# Nanobody design against a Geomonas SRPBCC domain-containing protein

The target was an SRPBCC domain-containing protein from Geomonas, possibly a single domain of it.

Target sequence: MKMKPVTLETPLQTSFDRVAPLLADFSLYSQWNPVFPRVTPLGDDGRHDLVVHLPGMEIFHVTASLVTAEPGHVFWKSRLFFSGLLAWTFSCRIVTQASDRLLFQQRSEFTGLLAPLFCLALNRPAVSGLEELSRAVRRWGEKGNVRCLKC

Starting nanobody, numbered sequentially along the chain: QVQLQESGGGLVQPGGSLRLSCAASGFTSTPAIMGWFRQAPGKEREFVAASRLSSGRTNYADSVKGRFTISTDNAKNTVYLQMNSLNSGDTAVYYCAAALAYPPSVSSSRIYLYWGQGTQVTVSS

Computed backbone of the complex, before any changes:
């Protein structure tokens, strides 16, 4: 069962080197990431506990497998409940479009038997969460090289 | 500022040994994985070895298994690559790399966020 993913693209006025570590360095998430304030490995096989805070909701936890973590690109996959009932994928990517121009891309998708119910219930909080995440990445990039010597 | 600094490269005869070191500095938290890669002239960069620092689990490329050993000294924030029984196929620039997350595979160069400048290893008679 396939549902329409939630997507967002946000221009960034910063350099790739400034923001690329943000996505893959989970130790920094508590400093800048309001949607995923903490990410904790559950061993060394790629499974992590993700703390999730969507606007208007209480904090909850997701166990997800890390598919990709590289400069400017993170991709999570999670199977919720039993096989076939609900799967969640989430990706963030920073791409370079022109010299000095960056685009922050996000995609969240539910699949499986329960996906229509989760998409219906979570569409607005998920969109708001992606918007909040975009603002956080932008804020980090714009604070820049000089202003945060004391942070 | 994260920095990785390799040392210990050089010229060695076939059958000889070398020990590479990689000093890590500037990390806000301990890296999850430290790895070694190598690149011979005209060839693509290839995986050599990696260590998952939380568990001590190690992985090696098949071409070096049994001859190379990765190890760490947490007190000095240093990772080592002991290379024994060297042959001409081991001639390459060796790079230290760090990953800050635990993906399921450590052999892809794409997961490593930080890289050293490389150190030359040459095996020649």
């Amino acid at each position: 069962m396939k549902m329409k993913p939630v997507t967002l693209e946000t221009p960034l006025q910063t350099s790739f080197d400034r923001v690329a570590p943000l996505l893959a360095d989970f130790s920094l998430y508590s400093q800048w990431n309001p949607v995923f304030p903490r990410v904790t490995p559950l061993g060394d096989d790629g499974r992590h506990d993700l703390v999730v805070h969507l606007p208007g909701m209480e904090i909850f936890h997701v166990t997800a497998s890390l598919v990709t973590a590289e400069p400017g690109h993170v991709f999570w996959k999670s199977r919720l409940f039993f096989s076939g009932l609900l799967a969640w994928t989430f990706s963030c990517r920073i791409v370079t479009q022109a010299s000095d121009r960056l685009l922050f891309q996000q995609r969240s998708e539910f699949t499986g038997l329960l996906a229509p119910l989760f998409c219906l219930a979570l569409n607005r909080p998920a969109v708001s969460g992606l918007e909040e995440l975009s603002r956080a990445v932008r804020r980090w990039g714009e604070k820049g090289n000089v202003r945060c010597l004391k942070c | 500022q994260v920095q990785l600094q390799e040392s210990g490269g050089g010229l060695v005869q076939p059958g000889g040994s070398l020990r590479l070191s990689c000093a890590a500095s500037g990390f806000t938290s301990t890296p999850a994985i430290m790895g070694w890669f190598r690149q011979a002239p005209g060839k693509e960069r290839e995986f050599v070895a990696a260590s998952r620092l939380s568990s001590g689990r190690t992985n090696y490329a098949d071409s070096v298994k049994g001859r190379f050993t990765i190890s760490t000294d947490n007190a000095k924030n240093t990772v080592y690559l002991q290379m024994n029984s060297l042959n001409s196929g081991d001639t390459a620039v060796y790079y230290c790399a760090a990953a800050l997350a635990y993906p399921p595979s450590v052999s892809s160069s794409r997961i490593y966020l930080y890289w050293g400048q490389g150190t030359q290893v040459t095996v020649s008679s």

All structures and effects on binding described here were computed, and none was tested experimentally.

## 1. Position 52

Changing R to N at position 52, in CDR2, gave a mutant that ranked lower than the starting design, which remained the reference. The substitution shortened the side chain and removed its positive charge. Neither nanobody could be placed reliably on the target, so contacts could not explain the drop.

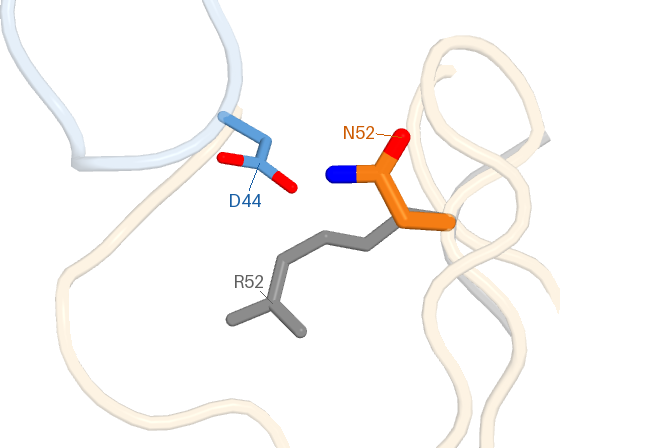
R to N at position 52 near target D44, with the old side chain in gray, the new one in orange and the target's residues in blue. Dashes in these pictures mark polar contacts in a single prediction; only those that persist from model to model count as bonds in the text.

## 2. Position 28

With T to V at position 28, in CDR1, the mutant ranked about level with the reference, and the substitution was not kept. The reference offered no dependable contacts for comparison, while V28 only grazed target S27, L28 and Q31. Exchanging a hydroxyl for a methyl apparently mattered little at so marginal a contact.

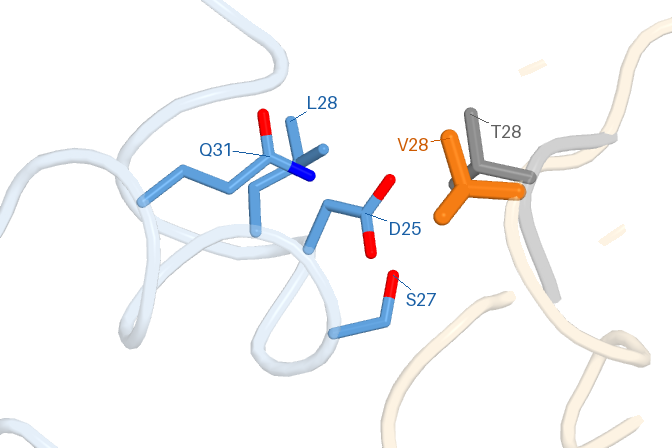
T to V at position 28, with target D25, S27, L28 and Q31.

## 3. Positions 52, 100 and 110

This mutant combined R to T at position 52 in CDR2 with L to G at position 100 and R to I at position 110 in CDR3, and it ranked lower. It gave up positive charges and a hydrophobic side chain. Its placement was as uncertain as that of the reference, and no single substitution could be blamed.

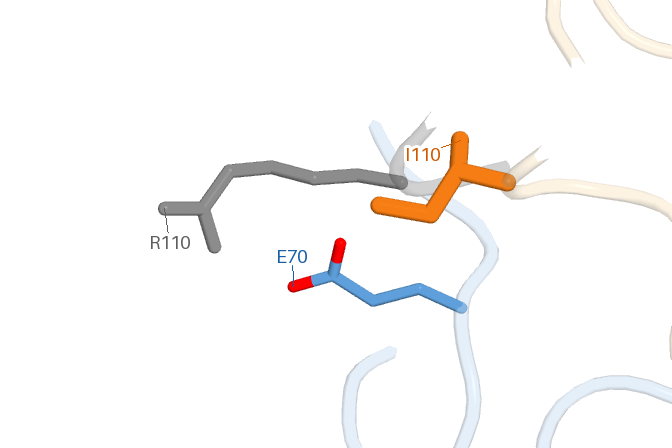
R to I at position 110, with target E70.

## 4. Position 102

Replacing Y with H at position 102, in CDR3, produced a mutant that ranked higher and became the reference. The model now showed a credible binding arrangement, with H102 resting against P41 on a target strand. Flat rings can stack well on proline, and the smaller, more polar imidazole may have fitted here more easily than tyrosine. With no reliable placement for Y102, that remained an inference.

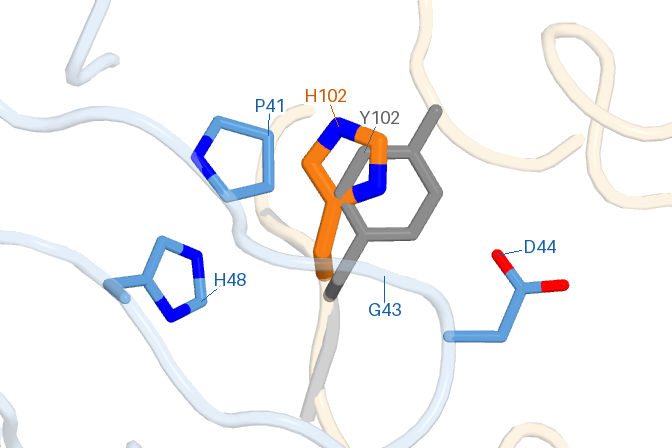
Y to H at position 102, with target P41, G43, D44 and H48.

## 5. Position 101

A to G at position 101, in CDR3, lowered the ranking. In the reference, the nanobody's A101 lay against F26 in a target helix; with glycine, the binding arrangement became uncertain. Removing the methyl group probably cost a snug hydrophobic contact and may also have loosened the loop.

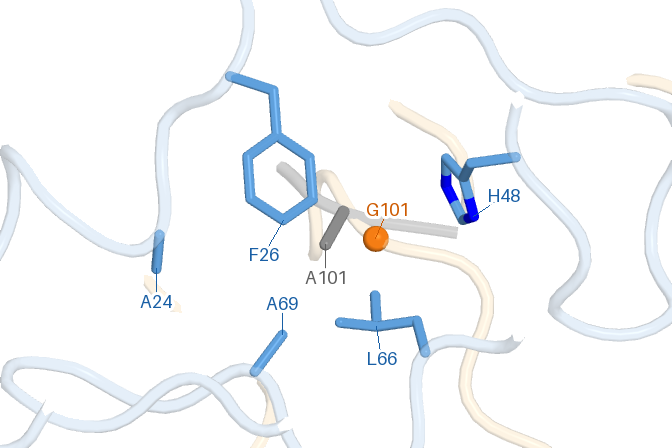
A to G at position 101, with target A24, F26, H48, L66 and A69.

## 6. Position 110

The mutant carrying R to S at position 110 ranked below the reference. The nanobody's R110 had lain against E70 on a target strand, whereas the serine version had no well-defined position on the target. Serine lacks both the reach and the positive charge of arginine, and either could have mattered beside a glutamate.

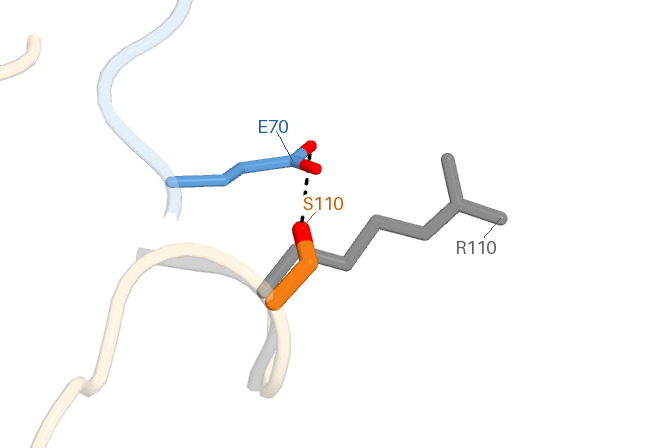
R to S at position 110, with target E70.

## 7. Position 113

L to I at position 113, in CDR3, also ranked lower. The nanobody's L113 had contacted target P21 and P71, bridging a helix and a loop, but the mutant could not be docked with confidence. Since the two side chains match in size and are both hydrophobic, shape was the likely cause: isoleucine branches closer to the backbone.

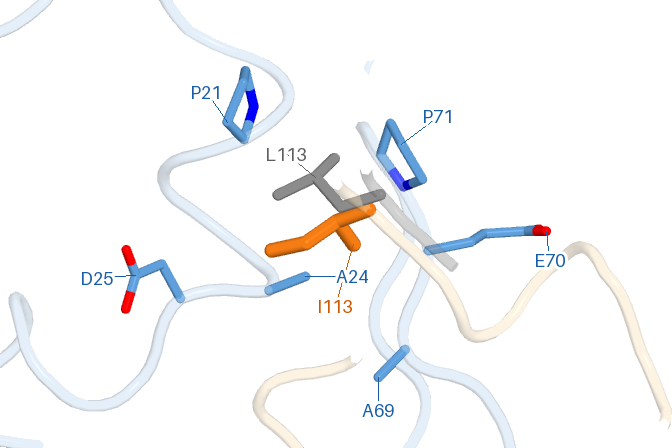
L to I at position 113, with target P21, A24, D25, A69, E70 and P71.

## 8. Position 110

Substituting R to K at position 110 left the mutant ranked beneath the reference. The arginine's contact with target E70 gave way to an uncertain placement of the whole nanobody. Lysine preserved the charge, so charge alone appeared insufficient; the longer reach or broad, flat guanidinium group of arginine may have been needed.

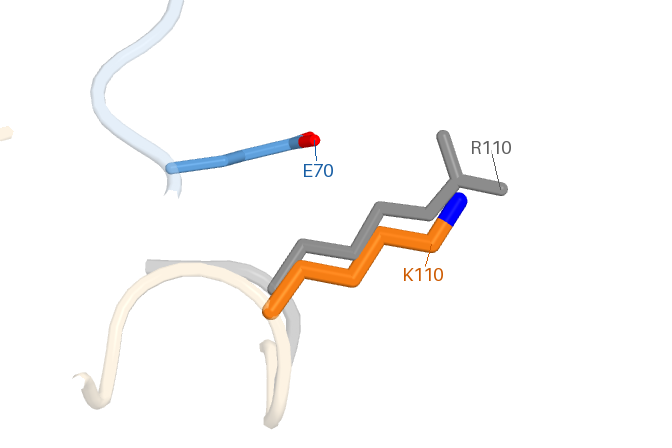
R to K at position 110, with target E70.

## 9. Position 103

With P to L at position 103, in CDR3, the mutant ranked far higher and became the reference, retaining H102. The proline had only brushed target D44, G46 and L66, while leucine packed against L66 and T68 on a target strand. Its longer hydrophobic side chain plausibly covered a surface that proline could scarcely reach.

Other contacts shifted too. The nanobody's R57 gained a salt bridge to target D44, and its L113 traded target P21 for A24. Part of the predicted gain may therefore have come from a reseating of the whole interface.

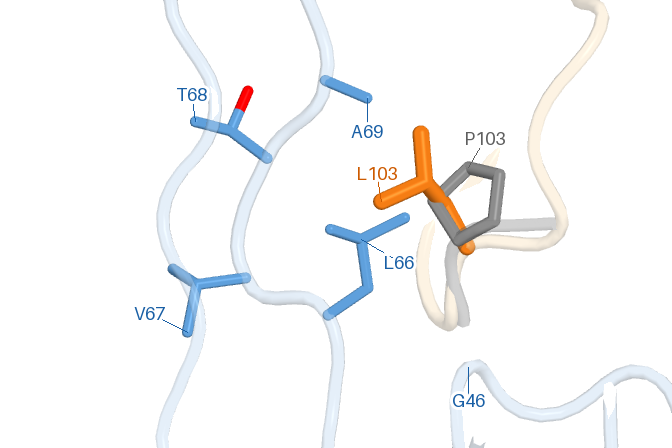
P to L at position 103, with target G46, L66, V67, T68 and A69.

## 10. Position 55

S to K at position 55, in CDR2, resulted in a lower ranking. The serine had hydrogen-bonded to D44 in a target loop, but the lysine made no lasting contact with the target. Although a positive charge might seem suited to an aspartate, this position appeared to favor a short donor at the proper distance.

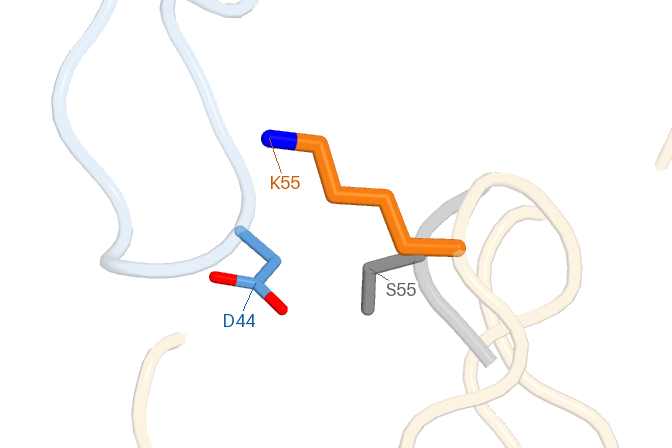
S to K at position 55, with target D44.

## 11. Positions 100, 102 and 103

Together, L to F at position 100, H to N at position 102 and L to R at position 103 ranked lower than the reference. F100 kept the contact with target D25 and added S27. N102 merely skimmed target P41 and its surroundings, where histidine had packed. R103 held on to target L66 and hydrogen-bonded to the backbone of V67, but lost T68.

Elsewhere, the nanobody's Y114 gained packing on target P21 and a hydrogen bond to D25, while its R52 lost a hydrogen bond to the target D44 backbone. The new contacts may not have offset poorer packing at positions 102 and 103, though the individual effects could not be separated.

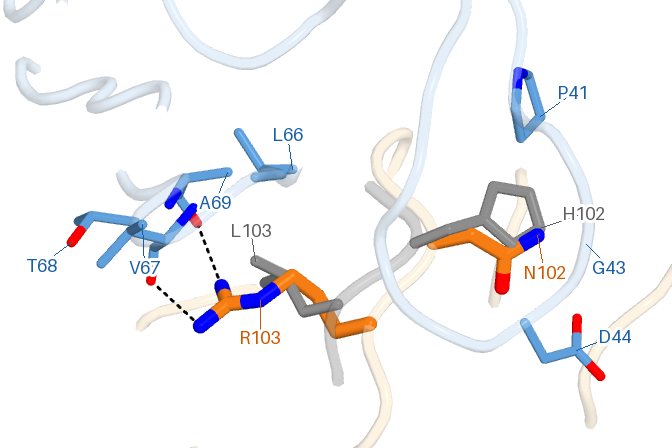
L to R at position 103 and H to N at position 102, with target P41, G43, D44 and L66 through A69.

## 12. Positions 29, 57 and 114

The combination of S to N at position 29 in CDR1, R to F at position 57 in CDR2 and Y to F at position 114 in CDR3 ranked lower. N29 preserved the serine's hydrogen bond to target S27. F114 leaned on target R147 and L149, where tyrosine had made no consistent contact. F57, unable to form a salt bridge, was left just skirting target D44. Losing that charge pair was a plausible cause, but it was not tested alone.

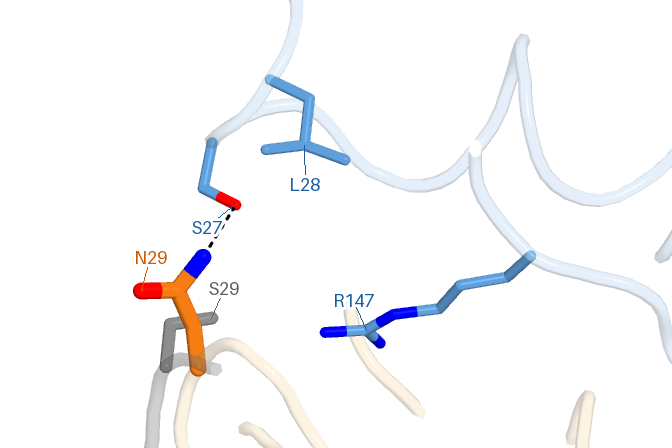
S to N at position 29, with target S27, L28 and R147.

## 13. Position 111

After I to Q at position 111, in CDR3, the mutant fell below the reference. Isoleucine had lightly touched target T68 and A69, and glutamine was similarly distant from V67, A69 and E70. The nanobody's L103 even gained packing on target A69, so the contacts did not explain the decline.

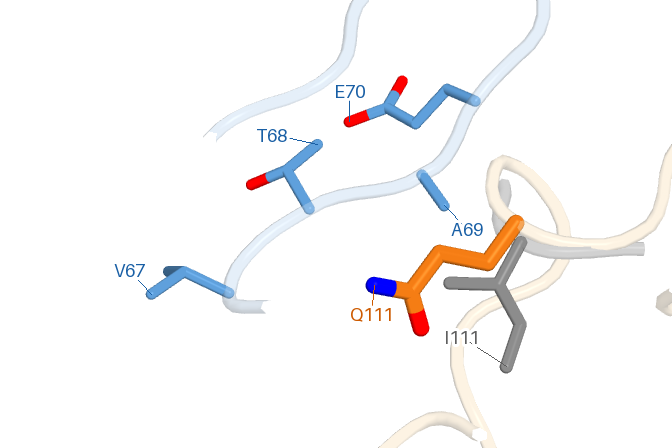
I to Q at position 111, with target V67, T68, A69 and E70.

## 14. Position 104

P to K at position 104, in CDR3, left the ranking essentially unchanged and was not carried forward. Proline had rested on D45 in a target loop, whereas lysine only brushed D45 and G46 and formed no salt bridge. Either the proline contact contributed little, or general attraction to the acidic loop made up for its loss.

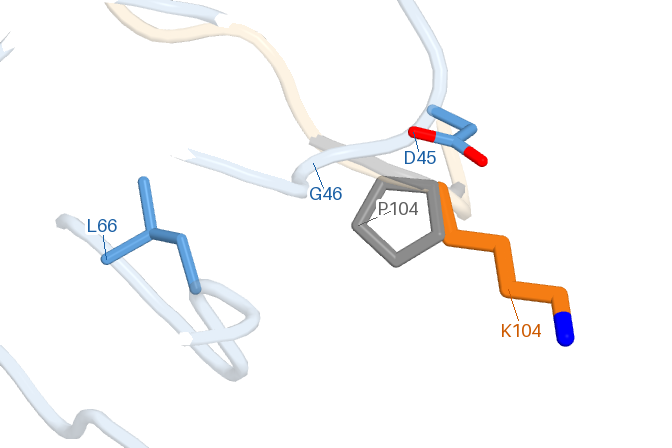
P to K at position 104, with target D45, G46 and L66.

## 15. Position 110

The mutant with R to H at position 110 ranked far lower. Histidine still packed against target E70, as arginine had, so the contacts alone did not account for the size of the drop. Histidine is shorter and mostly uncharged at neutral pH. Taken with the serine and lysine results, this suggested that arginine's length, shape and charge mattered in combination.

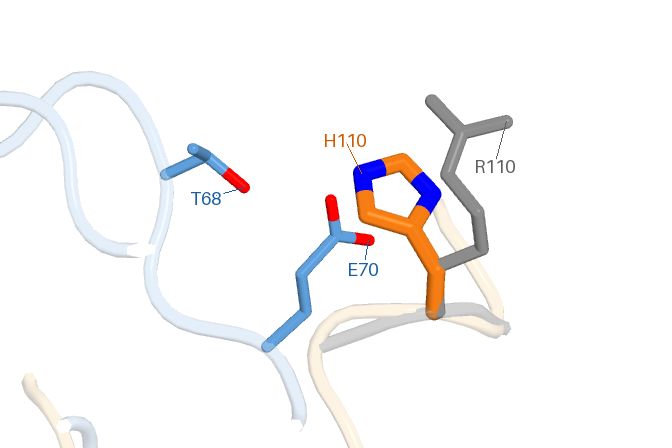
R to H at position 110, with target T68 and E70.

## 16. Positions 100, 102 and 105

A mutant with L to M at position 100, H to K at position 102 and S to R at position 105, all in CDR3, ranked roughly even with the reference and was not adopted. M100 and K102 maintained the packing on target D25 and P41, respectively. Neither residue at position 105 engaged the target steadily.

The nanobody's Y114 gained contact with target P21 and a hydrogen bond to D25. Against that, its R52 lost the hydrogen bond to the target D44 backbone, its R57 lost the salt bridge to D44, and its L103 left target T68. Gains and losses may have canceled.

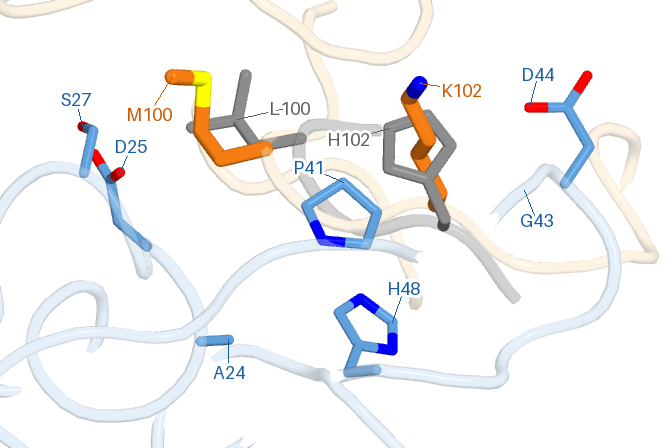
H to K at position 102 and L to M at position 100, with target A24, D25, S27, P41, G43, D44 and H48.

## 17. Positions 53, 54 and 100

Combining L to P at position 53 and S to R at position 54 in CDR2 with L to M at position 100 in CDR3 gave a mutant that ranked far higher. It became the reference with all three substitutions.

Position 53 had no stable target contact before or after, so any effect of proline was probably on loop shape. S54 had hardly reached target D44, while the longer R54 packed on P41. M100 kept the contact with target D25, and its backbone formed a hydrogen bond with that of target F26. The nanobody's Y114 gained a hydrogen bond to target D25, and its R52 lost the one to the target D44 backbone.

No substitution could take sole credit. M100 had appeared in the previous mutant without the backbone bond or a net gain, suggesting that any benefit depended on the accompanying substitutions.

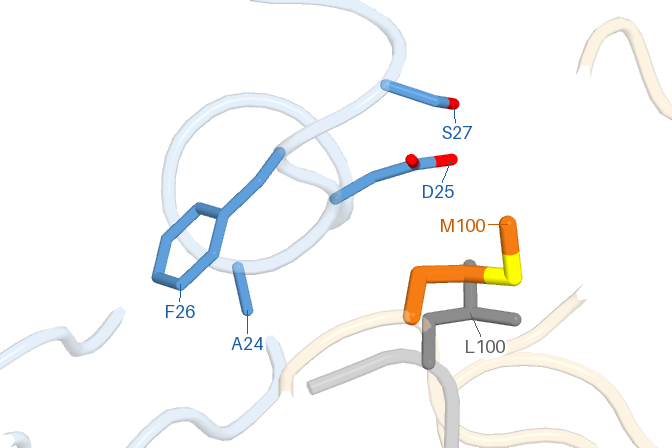
L to M at position 100, with target A24, D25, F26 and S27.

## 18. Position 101

A to F at position 101 sent the mutant far down the ranking. Where alanine had packed only on target F26, phenylalanine also pressed against A24, L66, A69, E70 and V74. The nanobody's S29 gained a hydrogen bond to target S27 and its L113 regained target P21, but its L103 lost target T68.

The bulky ring may have crowded the site and displaced neighboring packing, despite touching more of the target. Since glycine had also ranked lower, the position appeared to suit a small side chain.

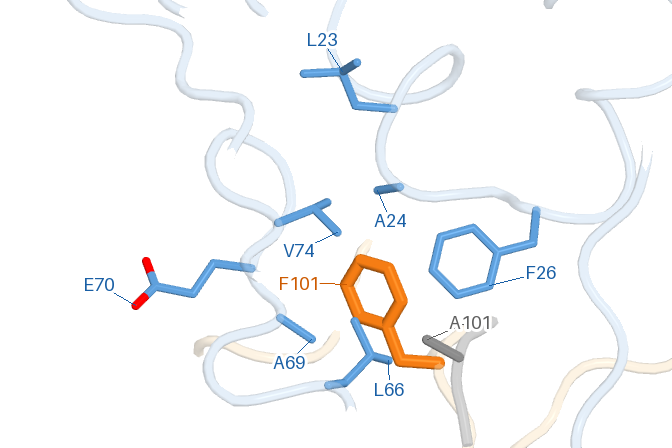
A to F at position 101, with target L23, A24, F26, L66, A69, E70 and V74.

## Best design and what the predictions favored

The best design was mutant 17, which ranked far higher than the starting nanobody and had a confidently modeled interface. It carried L to P at position 53, S to R at position 54, L to M at position 100, Y to H at position 102 and P to L at position 103.

Final sequence: QVQLQESGGGLVQPGGSLRLSCAASGFTSTPAIMGWFRQAPGKEREFVAASRPRSGRTNYADSVKGRFTISTDNAKNTVYLQMNSLNSGDTAVYYCAAAMAHLPSVSSSRIYLYWGQGTQVTVSS

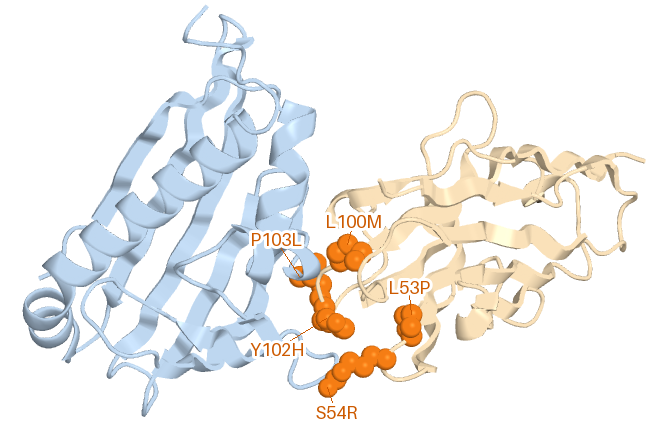
The whole final complex, with the target in pale blue, the nanobody in pale orange and the side chains that differ from the start as orange spheres.

At the target's acidic loop, the predictions favored positive charge and a short hydrogen-bond donor from CDR2. The nanobody's R52 and R57 formed salt bridges with target D44, and its S55 hydrogen-bonded to the same residue. Next to that loop, target P41 was covered by the nanobody's compact H102 ring and long R54 side chain.

In CDR3, the predictions favored closely fitted packing: a small alanine at position 101 against target F26, leucine at 103 across target L66, T68 and A69, arginine at 110 along target E70, and leucine at 113 against target A24, D25 and P71. The nanobody's M100 packed on target D25 and bonded to the F26 backbone, while its Y114 hydrogen-bonded to D25, although neither contribution was isolated. Its P104 touched target D45 but appeared more replaceable.

The predictions argued against glycine or a bulky ring at nanobody position 101, isoleucine at 113, glutamine at 111, lysine at 55 and every replacement tried for R110. Mutants that removed R52 or R57 also ranked lower, on less direct evidence. Overall, the models favored side chains of matching size and shape over simply adding positive charge or contact area.